Mutating an antibody Fv against an HxlR-type protein

The target is the HTH hxlR-type domain-containing protein of Lentilactobacillus senioris.

Target sequence: MAVHDVNFSTYVGLEIIADKWNALILTQLTSEFIPFMELRTAIRGISTFNFLLKLEQLEELNLVASNTDYEYRLTANGQQIQRILAHIETLGRQALNHLATEVN

Starting Fv, numbered sequentially along each chain: VH: EVQLVESGGGLVQPGGSLRLSCAASGFTVSKKAIHWVRQAPGKGLEWVASINLVIQFPSYADSVKGRFTISADTSKNTAYLQMNSLRAEDTAVYYCARLYEPPSEEVPESEKKDYWGQGTLVTVSS VL: DIQMTQSPSSLSASVGDRVTITCRASQSIGNSLAWYQQKPGKAPKLLIYSATSLASGVPSRFSGSRSGTDFTLTISSLQPEDFATYYCQQDRRHLNIVTFGQGTKVEIK

Folding the sequences together gives this model.
Amino acid sequence: MAVHDVNFSTYVGLEIIADKWNALILTQLTSEFIPFMELRTAIRGISTFNFLLKLEQLEELNLVASNTDYEYRLTANGQQIQRILAHIETLGRQALNHLATEVN
Amino acid sequence: EVQLVESGGGLVQPGGSLRLSCAASGFTVSKKAIHWVRQAPGKGLEWVASINLVIQFPSYADSVKGRFTISADTSKNTAYLQMNSLRAEDTAVYYCARLYEPPSEEVPESEKKDYWGQGTLVTVSS
Amino acid sequence: DIQMTQSPSSLSASVGDRVTITCRASQSIGNSLAWYQQKPGKAPKLLIYSATSLASGVPSRFSGSRSGTDFTLTISSLQPEDFATYYCQQDRRHLNIVTFGQGTKVEIK
């Protein structure tokens, strides 16, 4: 581990991916722009106000980009986080499968 | 060219109602946020309300909540401000505006600007 | 809600002077601050967006800066056409909520 590996940086990364709404938004986006309403209707159980706050945060973190037509896409960094989320899902599924075979 | 033209201002008694119109050209109201900003004589700018049909999230200043309603008619490319229960302190010039909303992506230099109407005067007096 | 406190409320200056106007946000707003110029009888005009970026067609004598929640508009060499009232403005692009400072009137000395 590098001497200047900062716990705060790791903590920030974990806070990003642990947030359910961040994860859902980042999973729904691609490198191509999609309209706000397409993204909004795919994600349920959050108020529009809080959804907009999440988008603002993700743009500020340079994970999501927007254009003047209220369309959204992943940045290069956002695509990296999406890949990390996909790996986490795979490992979680493997752990659940292991637990299921232990119970059998 | 982008233009905004307000209309509907005038003299009205306290407790009365008035509807302001903001006719847009050079863009569609269904794709941009429209704001109403007012300025009382000799005073500063006060944001009143906004509508964004893309996001479908209208917003109001506390001073007008429950009395004013912002809406839009896409077939006429026009935004409206319905003002009810008017008070003397609502006396102002009312502007409609399309404010610049910087995106994360780079935009052409010519698009980095705001657009305002000429204003319409609303006077609330006995 | 976020309050924008602008100072001074007015100032007197001569052509060629360096003028600074400040605006303080009651909480962090990042770079989400704009500056507007308004001349009597006219609608406002955008000068600066995102705290430091010049709007289209704005002369380079105008500049914006940020330190935490403190924002500054600077006119490096005041010109006759710069006598006007200046407003700072915060918006939450996605939330359609806008707040203006109370304004700073720049008058000829």

All structures and binding effects here are computed, not measured.

Are VH Val54Ile and Ser104Asn, with VL Arg92Asn and Arg93Glu, deleterious to binding?

Result: Yes, severely so in the prediction. No reliable pose emerges, so the new contacts are unknown. VH Ser104 originally hydrogen-bonds to target Glu59 and Ser66, and VL Arg92 forms a salt bridge with target Glu56. Removing two positive charges and adding a negative one probably suits this acidic surface poorly.

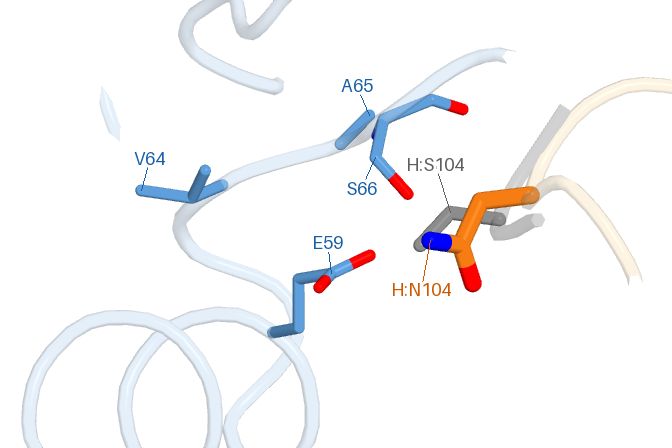
VH Ser104Asn on the earlier pose, with the old side chain gray, the new one orange and target Glu59, Val64, Ala65 and Ser66 blue. Only one of the repeated predictions is pictured each time, with dashes for its possible hydrogen bonds; the discussion ignores those that don't recur across predictions.

Do VH Ile55Asp and Pro103Val reduce the binder's hold?

Result: Yes, the predicted hold is greatly reduced, and the binder cannot be placed with confidence. VH Pro103 originally rests on target Asn67 and Thr68, and VH Ile55 on target Phe36, Leu52 and Tyr70. A charged aspartate in that hydrophobic patch is a likely liability.

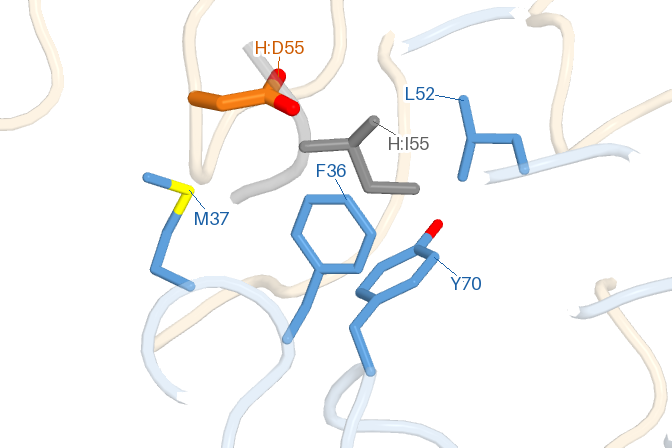
VH Ile55Asp on the earlier pose, beside target Phe36, Met37, Leu52 and Tyr70.

If we swap in VH Phe57Leu and Glu105Asn, does the binder hold on differently?

Result: Yes, it is predicted to lose hold. VH Leu57 keeps target Leu52 but misses Phe49, which the larger ring reaches. VH Asn105 gives up contact with target Phe33, a backbone hydrogen bond to Ser66 and a salt bridge to Arg73. Either mutation could be responsible.

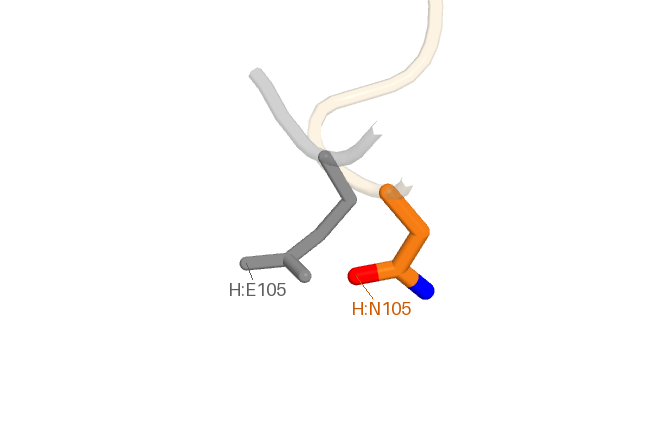
VH Glu105Asn, with the old binder laid onto the new pose.

Are VH Ala33Pro, Ile55Leu and Pro103Ile, with VL Leu95Tyr, deleterious?

Result: Yes, modelled binding is weaker. VH Pro33 gains packing against target Tyr70, and VH positions 55 and 103 keep their partners. However, VL Tyr95 loses the leucine's contacts with target Phe49, Leu52 and Leu53, perhaps because a bulky, polar-tipped ring fits that helix face poorly. The backbone bond from VH Ser104 to target Ser66 also goes.

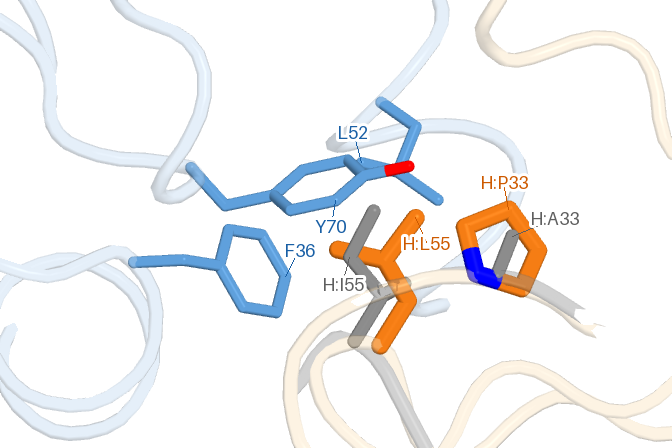
VH Ile55Leu and Ala33Pro beside target Phe36, Leu52 and Tyr70.

Do VH Pro58Thr and Pro103Thr loosen the hold?

Result: No, the predicted hold becomes firmer, and both enter the running best. VH Thr58 makes no lasting target contact, while VH Thr103 lies against target Asn67 and Thr68 as the proline did. VL Arg92 and Ile97 gain packing on target Glu56 and Phe49, respectively. Replacing rigid prolines may let the loops settle differently.

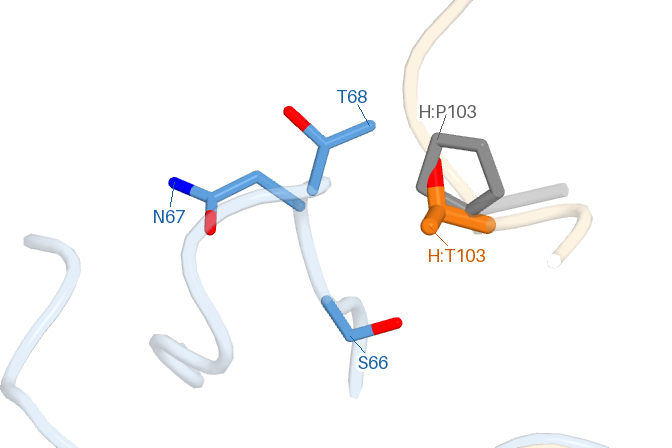
VH Pro103Thr beside target Ser66, Asn67 and Thr68.

If we swap in VH Ala33Ser and Glu105Val, does the hold change?

Result: Yes, it is predicted to improve, and both are carried forward. VH Val105 keeps target Asn67 and trades a backbone bond with Ser66 for contact with Phe33, a natural partner for a nonpolar side chain. VH position 33 still only grazes target Tyr70, although VH Asn52 and Glu101 now press against that ring. The two VL contacts just gained disappear.

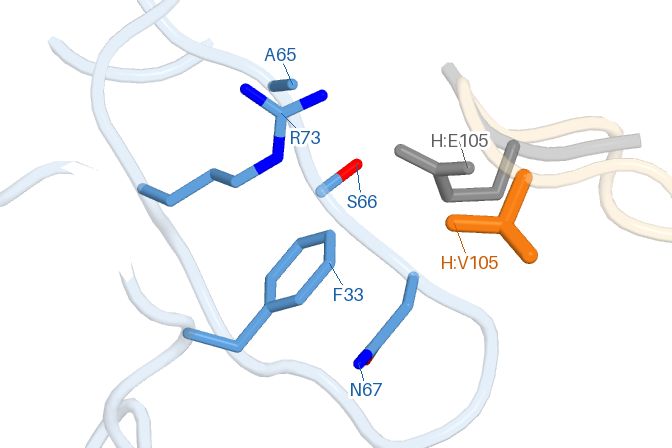
VH Glu105Val beside target Phe33, Ser66, Asn67 and Arg73.

Are VH Ser33Ala, Ile55Val, Phe57Tyr and Thr103Pro deleterious?

Result: Yes, computed binding weakens. VH Tyr57 keeps target Thr48 and Phe49 but loses Leu52, and VH Asn52 loses its packing against target Tyr70. The other mutated positions keep their partners, though two undo earlier mutations, so the added hydroxyl cannot be singled out.

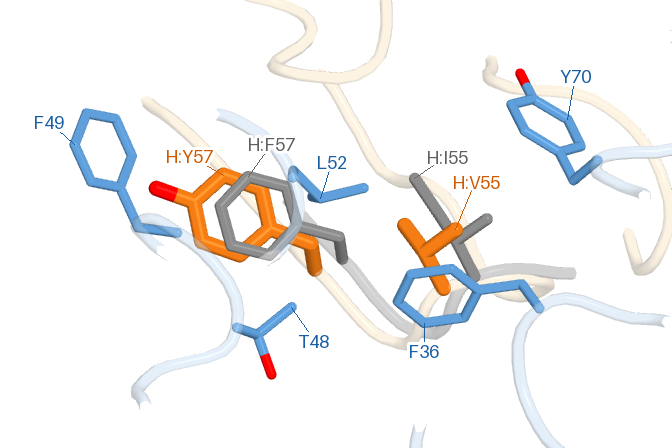
VH Ile55Val and Phe57Tyr beside target Phe36, Thr48, Phe49, Leu52 and Tyr70.

Do VH Thr103Gln and Ser104Asn reduce the hold?

Result: Yes, the modelled hold is reduced. VH Gln103 retains target Thr68 but not Asn67. VH Asn104 merely brushes target Ser66, losing the serine's hydrogen bonds to Glu59 and Ser66 and its contact with Ala65. This spot may have room only for a small side chain.

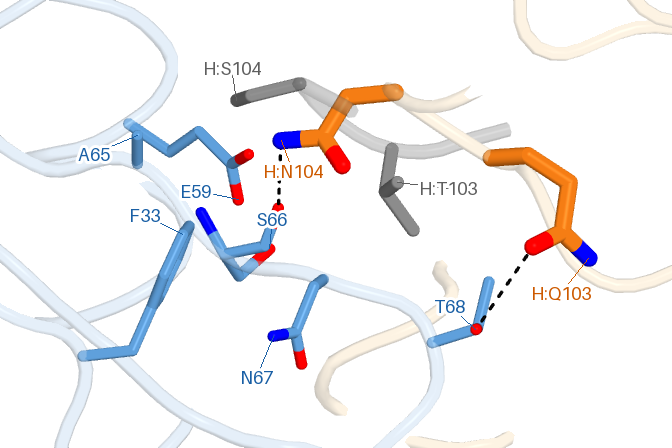
VH Ser104Asn and Thr103Gln beside target Glu59, Ala65, Ser66, Asn67 and Thr68.

With VH Ser33Ala, Ile55Val, Gln56Gly and Thr103Pro swapped in, does the binder hold on differently?

Result: Yes, it is expected to lose hold. Lacking a side chain, VH Gly56 leaves target Met37. VH Val55 loses target Tyr70, and VH Phe57 slips off target Thr48 and Leu52. Glycine may loosen the whole loop, though it is not tested alone.

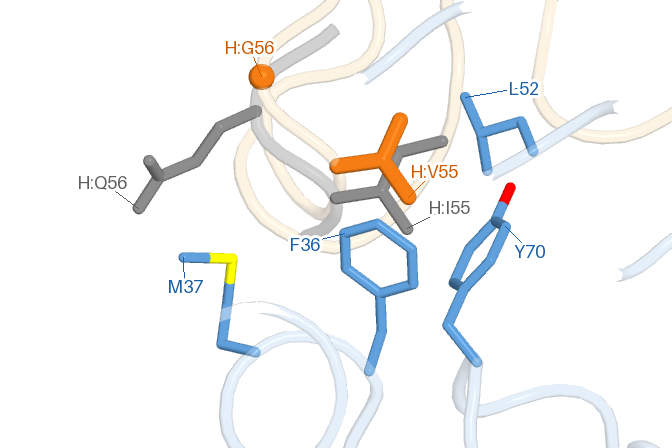
VH Ile55Val and Gln56Gly beside target Phe36, Met37, Leu52 and Tyr70.

Are VH Ile55Val and Pro102Tyr, with VL Ala55Gln and Asp91Leu, deleterious?

Result: No, they are predicted to be advantageous, and all four join the running best. The shorter VH Val55 keeps target Phe36 and Tyr70 but loses Leu52, and the other three make no stable target contact. The benefit may be indirect: VH Val107 reaches target Thr68, and VH Ser104 exchanges its backbone bond with target Ser66 for extra bonding and packing with Glu59.

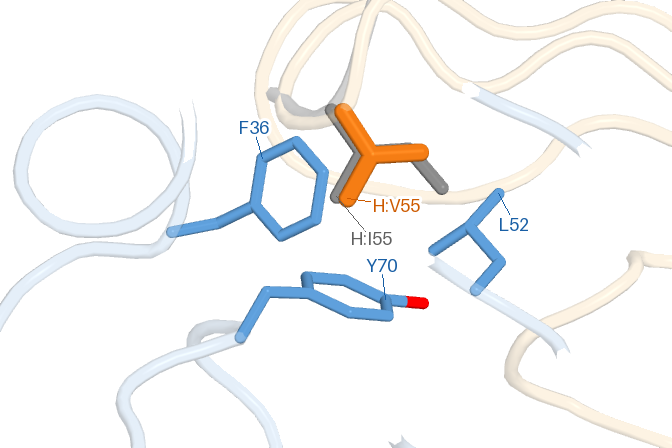
VH Ile55Val beside target Phe36, Leu52 and Tyr70.

Do VH Asn52Asp, Phe57Ile and Thr103Val, with VL Leu95Phe, weaken the hold?

Result: Yes, the predicted hold falls sharply. VH Ile57 only skims target Leu52, whereas phenylalanine covers Thr48, Phe49 and Leu52. VH Asp52 keeps its hydrogen bond to target Tyr70 but not its packing. VH Val103 and VL Phe95 retain their partners, making the lost VH ring a plausible cause.

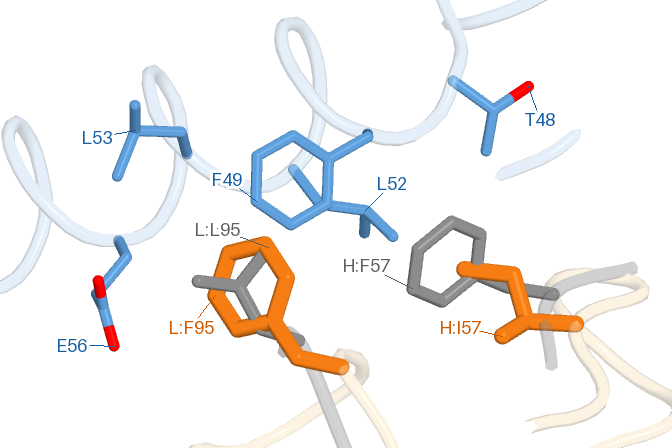
VL Leu95Phe and VH Phe57Ile beside target Thr48, Phe49, Leu52 and Leu53.

If we swap in VH Gln56Met and VL Leu95Lys, is the hold any different?

Result: Yes, the computed hold is far weaker. VH Met56 still meets target Met37, but VL Lys95 loses target Leu52 and Leu53, keeping only Phe49. Neighbouring VL His94 loses its hydrogen bond to target Glu59. A charge probably sits badly against these leucines.

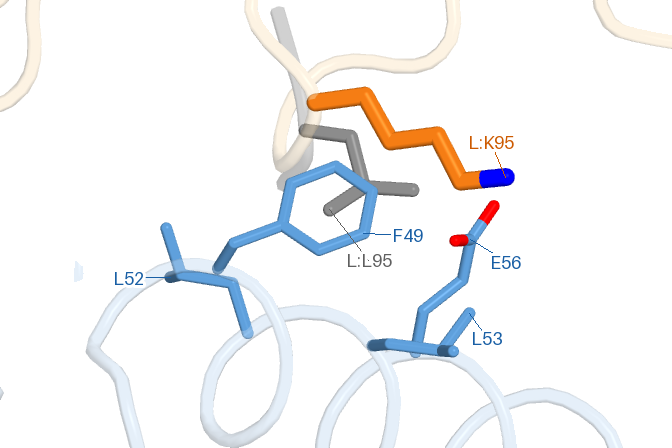
VL Leu95Lys beside target Phe49, Leu52, Leu53 and Glu56.

Are VH Val55Ala, Thr103Ala and Ser104Ile, with VL Arg93His, deleterious?

Result: Yes, predicted binding is much worse. VH Ala55 falls short of target Tyr70, and VH Ala103 leaves target Asn67 and Thr68. VH Ile104 loses the hydrogen bonds to target Glu59 and Ser66, and VL His93 those to target Ser66 and Asn67. New polar contacts from VH Lys32 and Ser33 apparently cannot compensate.

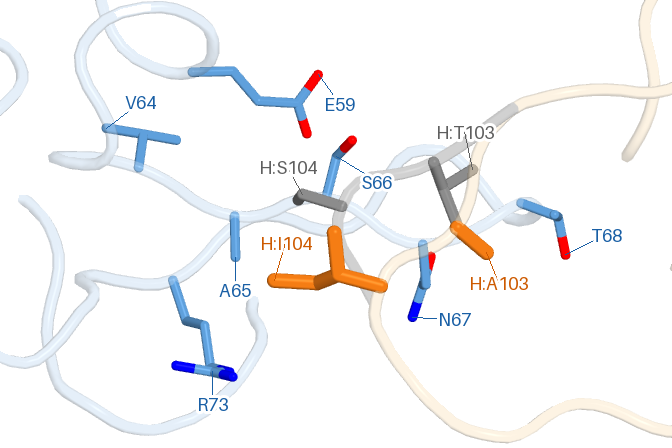
VH Ser104Ile and Thr103Ala beside target Glu59, Ala65, Ser66, Asn67 and Thr68.

Do VH Ser104Asp and VL Leu95Tyr reduce the hold?

Result: Yes, the modelled hold drops steeply. VH Asp104 still bonds to target Ser66 but puts a negative charge beside Glu59, probably replacing attraction with repulsion. VL Tyr95 keeps target Leu53 while losing Phe49 and Leu52. Both may contribute, despite a new salt bridge from VL Arg92 to target Glu60.

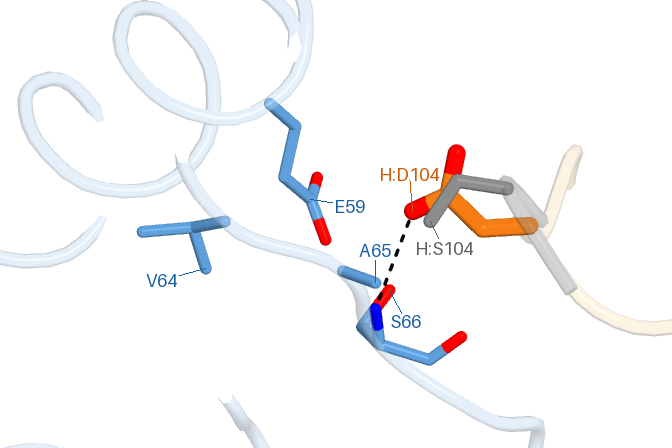
VH Ser104Asp beside target Glu59, Val64, Ala65 and Ser66.

If we swap in VH Val55Leu and VL Ser28Glu, does the binder hold on differently?

Result: Not really; predicted binding is about the same, and the running best stands. VH Leu55 adds target Leu52 to Phe36 and Tyr70, while VL Glu28 loses a marginal contact with target Glu60. VH position 55 seems to tolerate several branched hydrophobic residues.

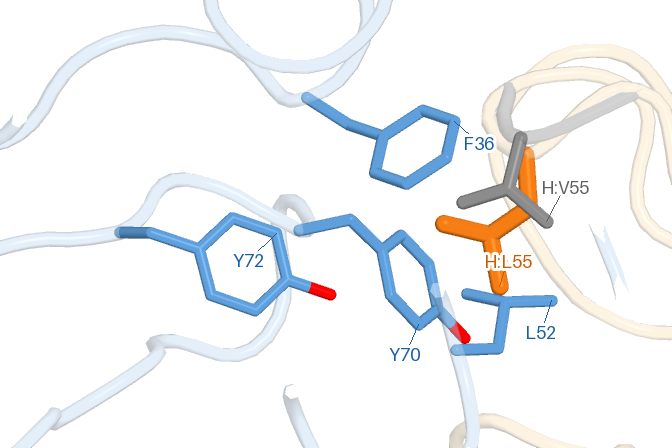
VH Val55Leu beside target Phe36, Leu52, Tyr70 and Tyr72.

The overall best design is predicted to bind far better than the start. It carries VH Ala33Ser, Ile55Val, Pro58Thr, Pro102Tyr, Pro103Thr and Glu105Val, with VL Ala55Gln and Asp91Leu.

Its sequence: VH: EVQLVESGGGLVQPGGSLRLSCAASGFTVSKKSIHWVRQAPGKGLEWVASINLVVQFTSYADSVKGRFTISADTSKNTAYLQMNSLRAEDTAVYYCARLYEYTSVEVPESEKKDYWGQGTLVTVSS VL: DIQMTQSPSSLSASVGDRVTITCRASQSIGNSLAWYQQKPGKAPKLLIYSATSLQSGVPSRFSGSRSGTDFTLTISSLQPEDFATYYCQQLRRHLNIVTFGQGTKVEIK

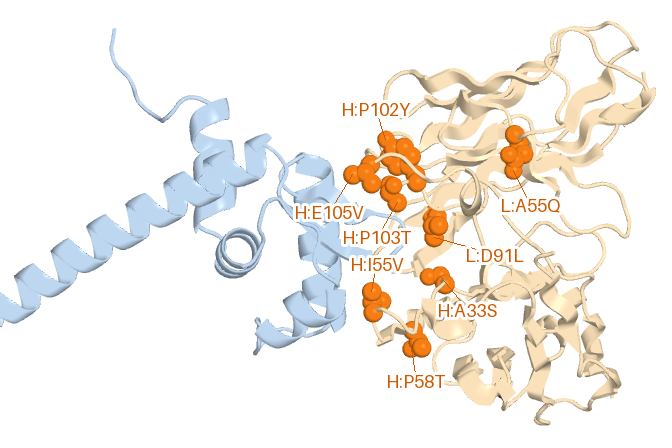
The final complex, with the target pale blue, the binder pale orange and side chains that differ from the start as orange spheres.

What does this target want from a binder? On its hydrophobic helices, the predictions favor a branched nonpolar residue at VH 55 against target Phe36, a side chain at VH 56 that reaches target Met37, and VH Phe57 and VL Leu95 over target Phe49 and Leu52. Nearby, they favor VH Thr103 on target Asn67 and Thr68, and VH Val105 on target Phe33.

The favored polar contacts run from the small VH Ser104 to target Glu59 and Ser66, from VH Asn52 and Glu101 to target Tyr70, and from VL Arg92, Arg93 and His94 to target Glu56, Asn67 and Glu59, respectively.

The predictions disfavor charge at VH 55 or VL 95, tyrosine at VL 95, larger residues at VH 104 and the replacements tried for VH Phe57. Because every trial combines mutations, each single-position preference remains an inference.